# Point mutations in a nanobody against a Nocardia EthD domain

The target was an EthD domain-containing protein from Nocardia, possibly a single domain of the full protein. The site considered here consisted mainly of a helix, a β-strand and the loop joining them.

Target sequence: MHLIVFSSPRAGMDEEYNTWYTEVHIPDMLEIPGVKSCTRLRAQPVGGQPPEFAYQADYDIDGDAGAVLKEIKDRSTDGRIRLSPSIDPAAMKVTVWESL

Starting nanobody (VHH) sequence: EVQLVESGGGVVQPGGSLRLSCAASGFTLSRYIMYWYRQAAGIERELIASINKRGNTDYVDSVKGRFTISRDNSENTMYLQMNSLRAEDTGLYYCAKLDLDLDPKRGRLTAELYWGQGTLVTVSS

This is the structural model for those sequences.
């Protein structure tokens, strides 16, 4: 199973955002039972249109994806997943994918 | 019926202080991540402070040590205490509520902000 998180930094804050993501956010995510690893990707514009999100994080997950989503919501709300001022909080989308 | 009403803005001299309030209705403020944003003329809204469900706070560097976010759960109100104000702190100040919408049937978690109307802070000599 893959949990894919799309997000974007605020304009001009890519360096702070990527540092926070790697050094703070991914470790908090990896504390969730069933979250095994993360690969990060940067969007590449094609045809001159800006992407909806600048970055994605692909988490390899084991077990119940619904439980992982609930943990992300709960931990984001209570501060176990630390958010950064470098992001637009509404520019976040979490989706679940099955490996083929 | 979610409503956020900011108040406490005004004109103040550099080095002065103001306390902003964000009165919430239609939801329990302490169960959500809440934010303060500001917007100077000609600039995008800037996130400046946050408070989560547990009361943990975070600030952008430009306001650390000068601004303090807090809340009063009995009044369902969030505050921003602004000390040592500078000309660059001038702008419209908004509070915002983050909704995290979990749809486990579709395997999605999405985020949306609900905004207040804003209160104007002017720092001028």
């Amino acid at each position: 199973m893959h949990l894919i998180v799309f997000s974007s930094p605020r304009a001009g804050m890519d360096e702070e955002y990527n540092t926070w993501y790697t050094e703070v956010h991914i470790p908090d995510m990896l504390e969730i039972p069933g979250v095994k690893s993360c690969t990060r990707l940067r969007a590449q514009p094609v045809g001159g249109q800006p992407p909806e999100f600048a970055y994605q994080a692909d988490y390899d997950i084991d077990g119940d994806a619904g439980a992982v989503l609930k943990e992300i919501k709960d931990r984001s709300t209570d501060g176990r997943i630390r958010l950064s001022p470098s992001i637009d909080p509404a520019a976040m989308k979490v989706t679940v994918w099955e490996s083929l | 019926e979610v409503q956020l009403v900011e108040s406490g803005g005004g004109v103040v001299q550099p080095g002065g202080s103001l306390r902003l309030s964000c009165a919430a209705s239609g939801f329990t403020l302490s169960r959500y991540i809440m934010y303060w944003y500001r917007q100077a003329a000609g600039i995008e809204r800037e996130l400046i402070a946050s408070i989560n469900k547990r009361g943990n706070t975070d600030y952008v560097d430009s306001v650390k040590g000068r601004f303090t976010i807090s809340r009063d759960n009995s009044e369902n109100t969030m505050y921003l205490q602004m000390n040592s104000l500078r000309a660059e702190d001038t702008g419209l100040y908004y509070c915002a509520k983050l909704d995290l919408d979990l749809d486990p049937k579709r395997g999605r978690l999405t985020a949306e902000l609900y905004w207040g109307q804003g209160t104007l802070v002017t720092v001028s000599s």

All structures and binding effects described here came from computation rather than measurement. Residues were numbered sequentially along each chain, not by an antibody scheme. Each mutant was compared with the parent sequence, meaning the best design up to that point. The starting nanobody could not be placed reliably on the target.

## I33V

The binder's I33, a CDR1 residue with no assignable contacts, was shortened to valine. Taken on its own, I33V appeared to disfavor predicted binding, and isoleucine was retained. The mutant also lacked a reliable placement, so any loss of packing from the missing carbon remained conjecture.

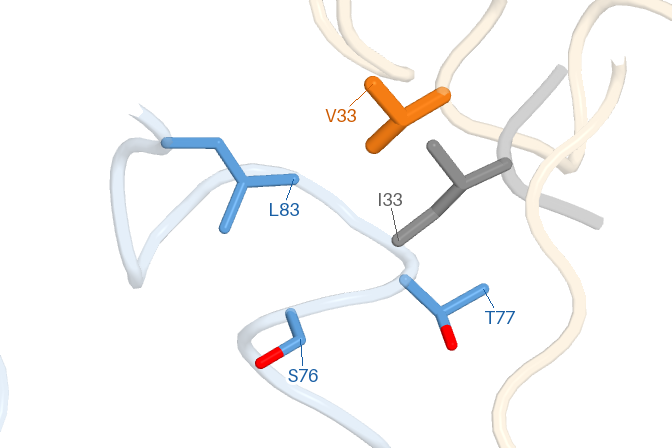
The I33V site, with the old side chain in gray, the new one in orange and target residues S76, T77 and L83 in blue. Only one of the repeated predictions is pictured each time, with dashes for its possible hydrogen bonds; the text counts only contacts that most of the models share.

## T110W

In the binder's CDR3, T110, whose partners were undetermined, was replaced by tryptophan. The effect of T110W on this binder was to lower its predicted affinity, and it was set aside. No dependable contacts emerged. The indole ring may have been too bulky for the position.

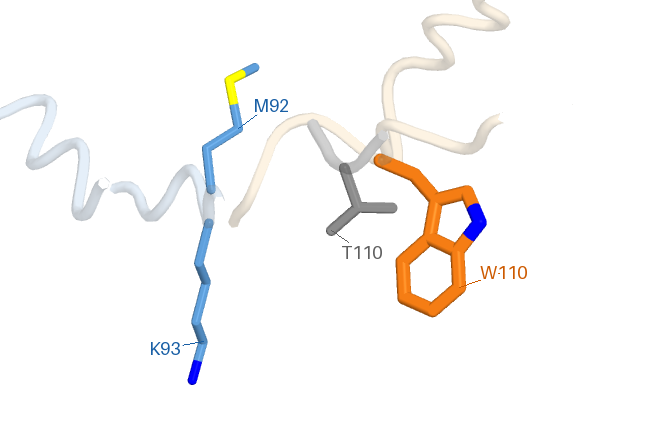
The T110W mutation, shown with target residues M92 and K93.

## R108H

Histidine was introduced at the binder's R108, a CDR3 residue with no established contacts. With R108H swapped in, the nanobody ended up a weaker predicted binder, so the parent sequence stood. Histidine is shorter and mostly uncharged, but the complex was too uncertain to show whether either property mattered.

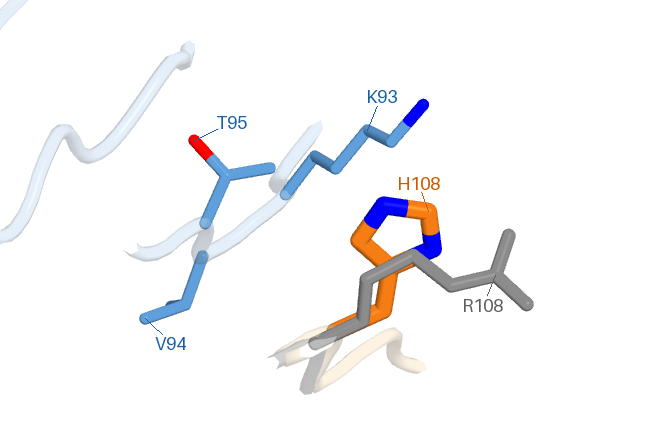
The R108H mutation, with target residues K93, V94 and T95.

## A111I

The binder's A111 in CDR3, also without known partners, was enlarged to isoleucine. In models of the complex, the A111I mutant bound less favorably than the parent sequence and was dropped. Its position on the target stayed unresolved; crowding by the branched side chain was one possible cause.

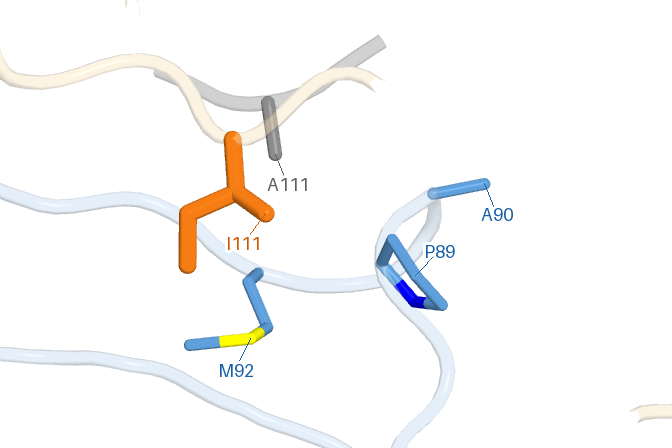
Close-up of A111I with target residues P89, A90 and M92.

## L113I

Near the end of CDR3, the binder's L113, whose contacts were undefined, was exchanged for its isomer isoleucine. Under L113I, the interface was predicted to become weaker, and leucine was kept. The mutation moved the side-chain branch closer to the backbone, but no trustworthy structure linked this to the result.

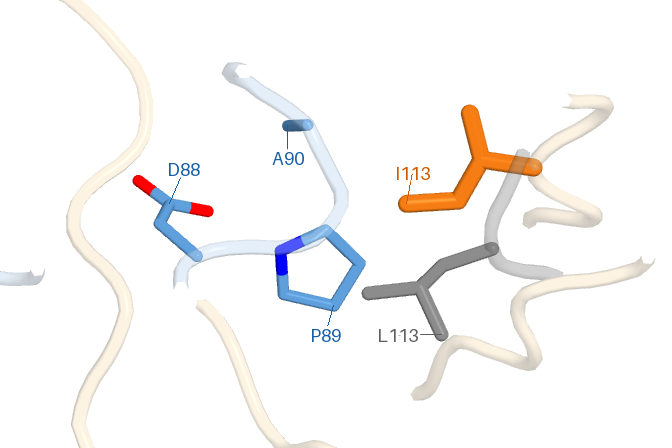
Close-up of L113I with target residues D88, P89 and A90.

## G107D

The binder's G107 in CDR3, with no assigned partner, was changed to aspartate. The computed verdict on G107D was that binding worsened, and it was not carried forward. The binding geometry remained uncertain. Aspartate both adds a charge and restricts the backbone, and either could have been costly.

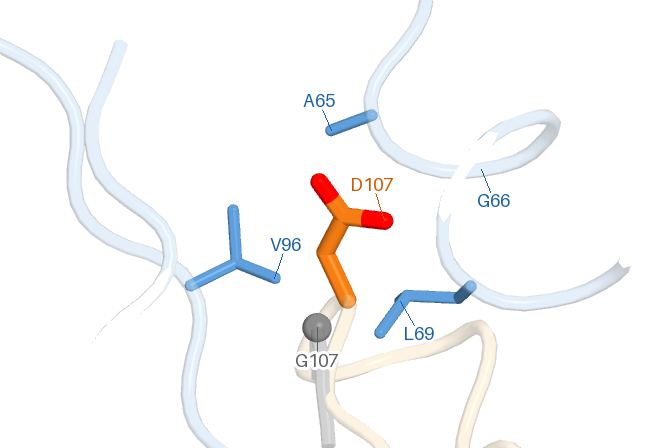
The G107D mutation, with target residues A65, G66, L69 and V96.

## L113S

The binder's L113, still without defined contacts, was next changed to the small, polar serine. Considered alone, L113S appeared to disfavor modelled binding and was discarded. No reliable interface was obtained. Together with L113I, the result suggested that leucine's particular shape mattered in this part of CDR3.

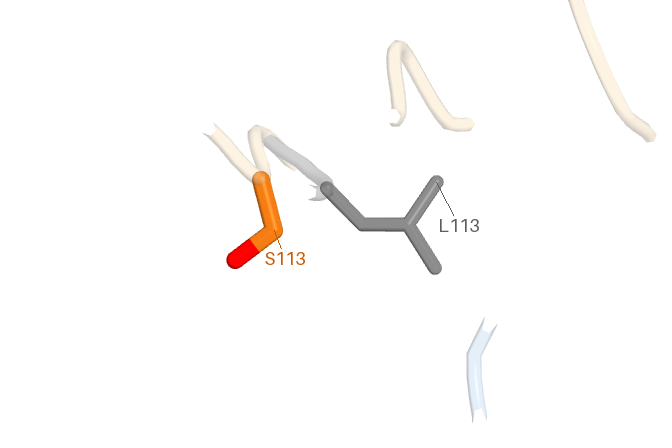
The L113S site, with the old binder laid onto the new pose and no target residue near enough to draw.

## G107Q

Glutamine was placed at the binder's G107, whose surroundings on the target were still unknown. What G107Q did was lower the expected affinity, so glycine stayed. The mutant could not be positioned with confidence. Since neutral and acidic replacements both fared worse, glycine's small size or flexibility seemed a likelier explanation than charge.

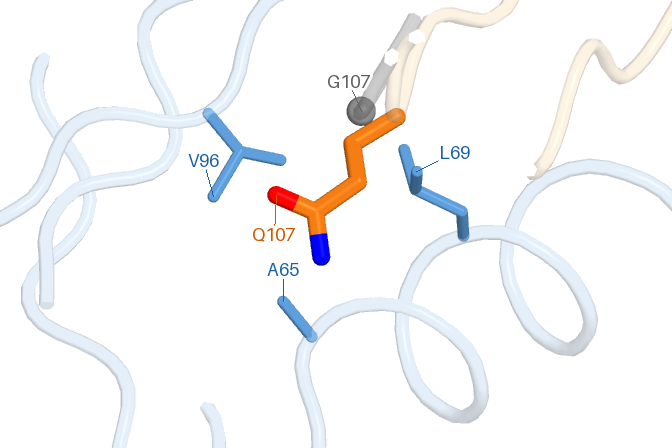
The G107Q mutation, with target residues A65, L69 and V96.

## K53H

In CDR2, the binder's K53, which had no identifiable partners, became histidine. Swapping in K53H left a weaker predicted binder, and lysine was retained. A flexible, positive side chain had given way to a compact ring, but the uncertain complex offered no explanation for the loss.

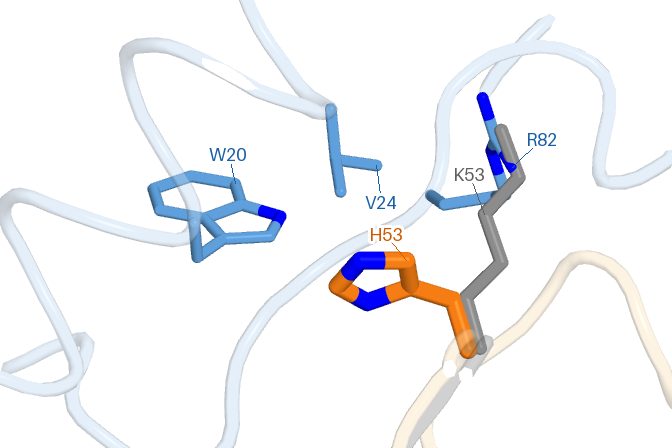
The K53H site, with the old binder superimposed on the new pose and target residues W20, V24 and R82 drawn.

## E112W

The binder's E112, an acidic CDR3 residue with unresolved contacts, was replaced by tryptophan. When modelled with the target, the E112W mutant bound less favorably than the parent sequence, which was kept. The added aromatic surface did not settle the nanobody on a site, and the cause remained open.

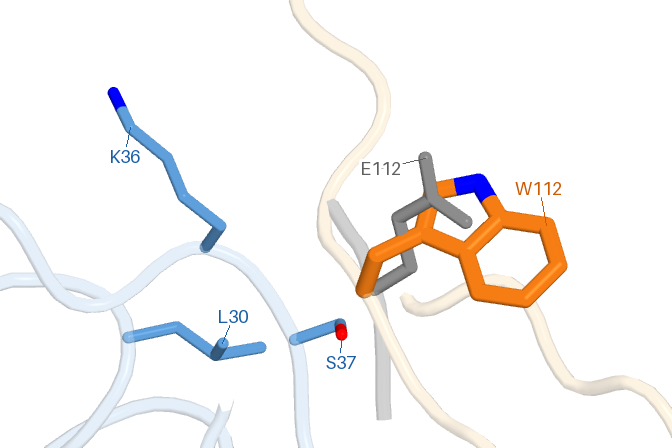
The E112W site, with the old binder overlaid on the new pose alongside target residues L30, K36 and S37.

## L102Y

Tyrosine replaced the binder's L102, a CDR3 residue whose partners could not be specified. With L102Y, the interface was expected to weaken, and the mutation was left out. The placement was again unreliable, so a poor fit of the larger, more polar ring could only be supposed.

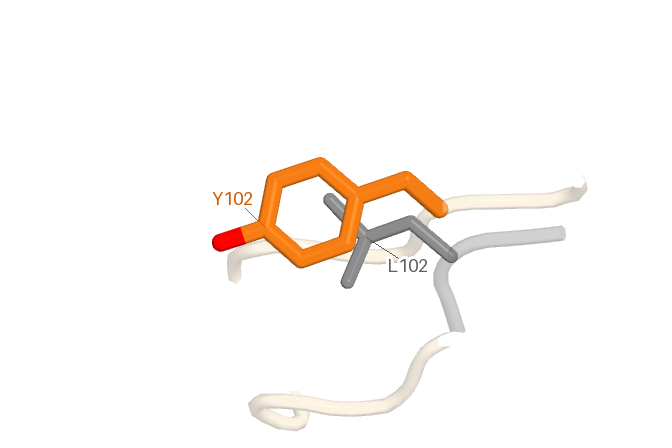
The L102Y site, with the old binder laid onto the new pose and no target residue within drawing distance.

## L100R

The binder's L100 in CDR3, likewise without assignable contacts, was changed to arginine. The verdict on L100R was worsened predicted binding, and the parent sequence was unchanged. No credible contacts appeared. The position may have preferred a hydrophobic side chain to a charged one.

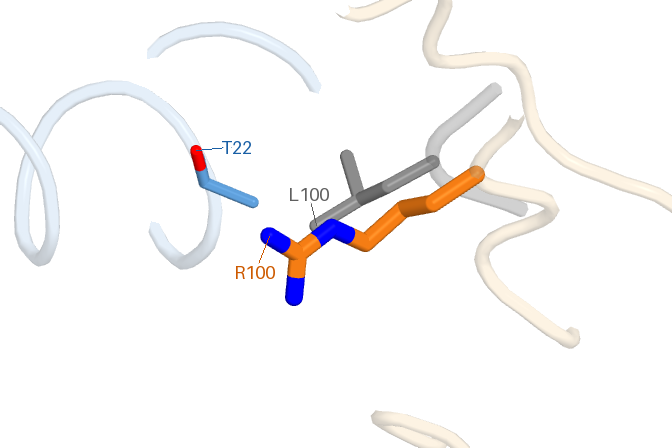
The L100R site, with the old binder superimposed on the new pose and target residue T22 drawn.

## R31D

In CDR1, the binder's R31, which had no defined partners, was changed to aspartate, reversing its charge. Taken on its own, R31D appeared to favor predicted binding greatly, and the mutant became the parent sequence.

The nanobody now had a definite placement, yet D31 only grazed the target's T77, too little to explain so large a gain. One possibility was longer-range electrostatics, since the reversal could have eased repulsion from basic target residues such as K73 and R80.

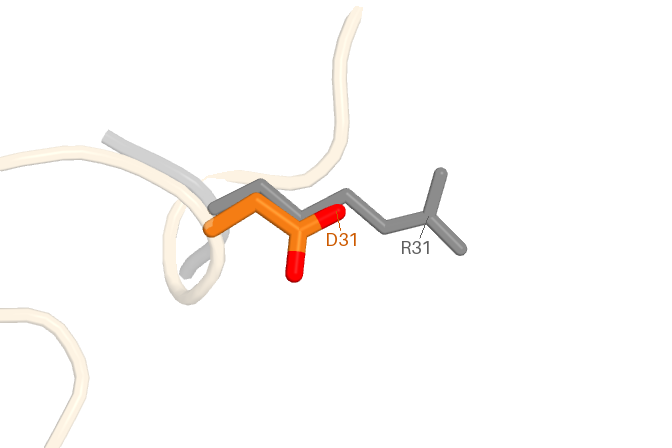
Close-up of R31D, with no target residue close enough to be drawn.

## L98M

The binder's L98, near the start of CDR3, made light contact with the target's P89 and was replaced by methionine. The effect of L98M was to lower predicted affinity sharply, so the parent sequence kept R31D alone.

The mutant could no longer be placed reliably. The light proline contact hardly accounted for this; the branched leucine may also have supported the base of CDR3 in a way the more flexible methionine could not.

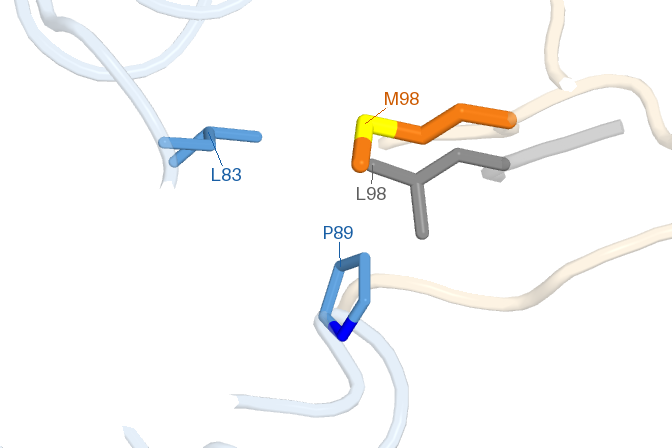
The L98M mutation, with target residues L83 and P89.

## R108T

The binder's R108, which now brushed the target's L69 and V94, was changed to threonine. With R108T swapped in, the nanobody ended up a stronger predicted binder, and the mutation joined R31D in the parent sequence.

T108 kept both glancing contacts and added another with the target's T95. Threonine is β-branched and favors an extended backbone, which may have suited a segment lying beside the target's strand. Simply removing arginine seemed a less complete explanation, because R108H had fared worse, although that mutant lacked R31D.

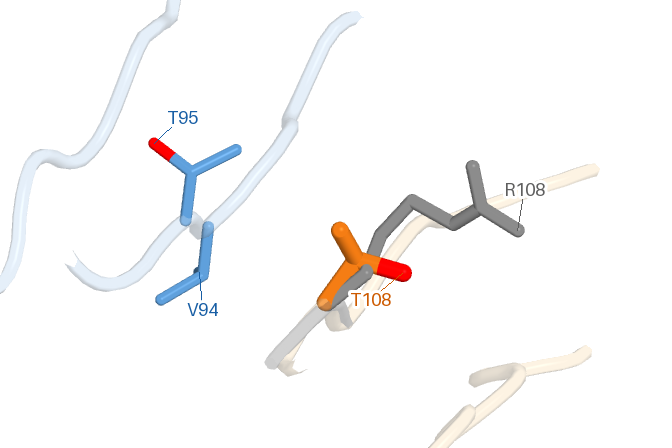
The R108T mutation, with target residues V94 and T95.

## L100W

The binder's L100, which now lay against the target's K73 and hydrogen-bonded to it through the leucine backbone, was enlarged to tryptophan. In models of the complex, the L100W mutant bound far more favorably than the parent sequence and replaced it.

W100 rested against the target's K73, S76 and M92 and formed a hydrogen bond with T77. The backbone bond to K73 was lost, as was the packing of the binder's A111 and L113 against the target's M92 and A90, respectively. The indole probably outweighed these losses by bridging helix and strand while offering a hydrogen-bond donor. Arginine, tried in the starting background, is also a large donor but lacks that broad hydrophobic face.

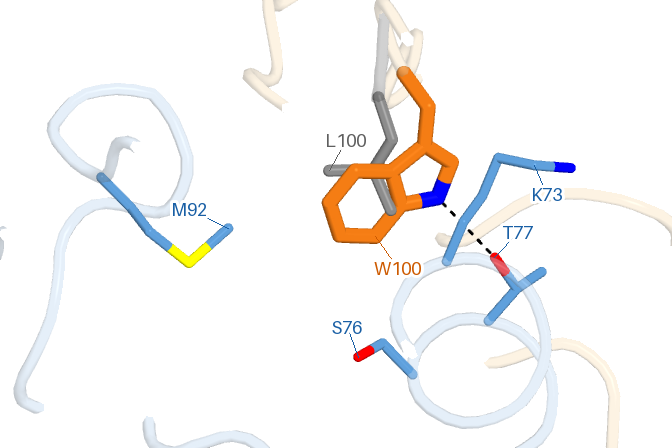
The L100W mutation, with target residues K73, S76, T77 and M92.

## The design combining R31D, R108T and L100W

The best design overall carried these three mutations. It had a confidently modelled interface and was predicted to bind far better than the starting nanobody.

Final sequence: EVQLVESGGGVVQPGGSLRLSCAASGFTLSDYIMYWYRQAAGIERELIASINKRGNTDYVDSVKGRFTISRDNSENTMYLQMNSLRAEDTGLYYCAKLDWDLDPKRGTLTAELYWGQGTLVTVSS

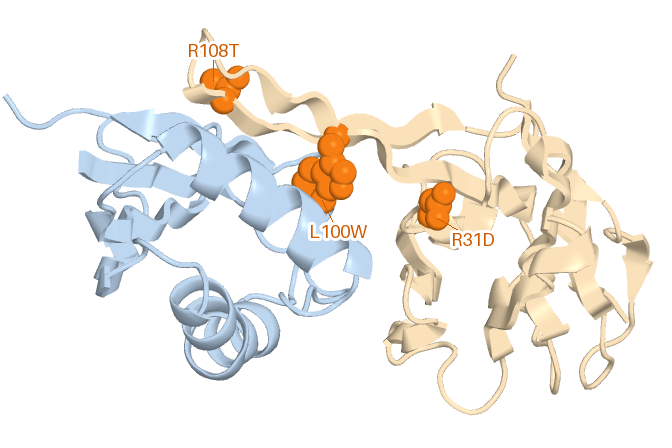
The whole final complex, with the target in pale blue, the binder in pale orange and side chains differing from the start as orange spheres.

## What the predictions favored at this site

CDR3 carried much of the modelled interface. The predictions favored tryptophan at binder position 100, between the target's helix and strand, together with aliphatic side chains: L102 against the target's L69 and K70, and L109 against its I72, K73 and V94. The backbones of the binder's G107 and L109 paired with those of the target's V96 and V94, respectively, while T110 lay against K93. This strand-like pairing was consistent with the preference for glycine at 107 and threonine at 108.

The target's loop prolines offered further nonpolar surface, with P89 meeting the binder's Y35 and L98, and P85 meeting its L47 and D58. At the end of the helix, the binder's I33 and K53 covered the target's T77, K53 adding a backbone hydrogen bond, and the binder's R54 bonded to the backbone of the target's D78. At binder position 31, aspartate was strongly preferred to arginine despite minimal contact. Like charges remained close between binder R54 and target R80, and between binder D61 and target E16, but neither pairing was tested.

The predictions argued most strongly against methionine at binder position 98. They also disfavored arginine at 100, aspartate or glutamine at 107, histidine at 53 or 108, valine at 33, the bulkier residues tried at 102 and 110 to 112, and both replacements of L113. Those comparisons were made without a reliable placement, so they gave less certain guidance about the final interface.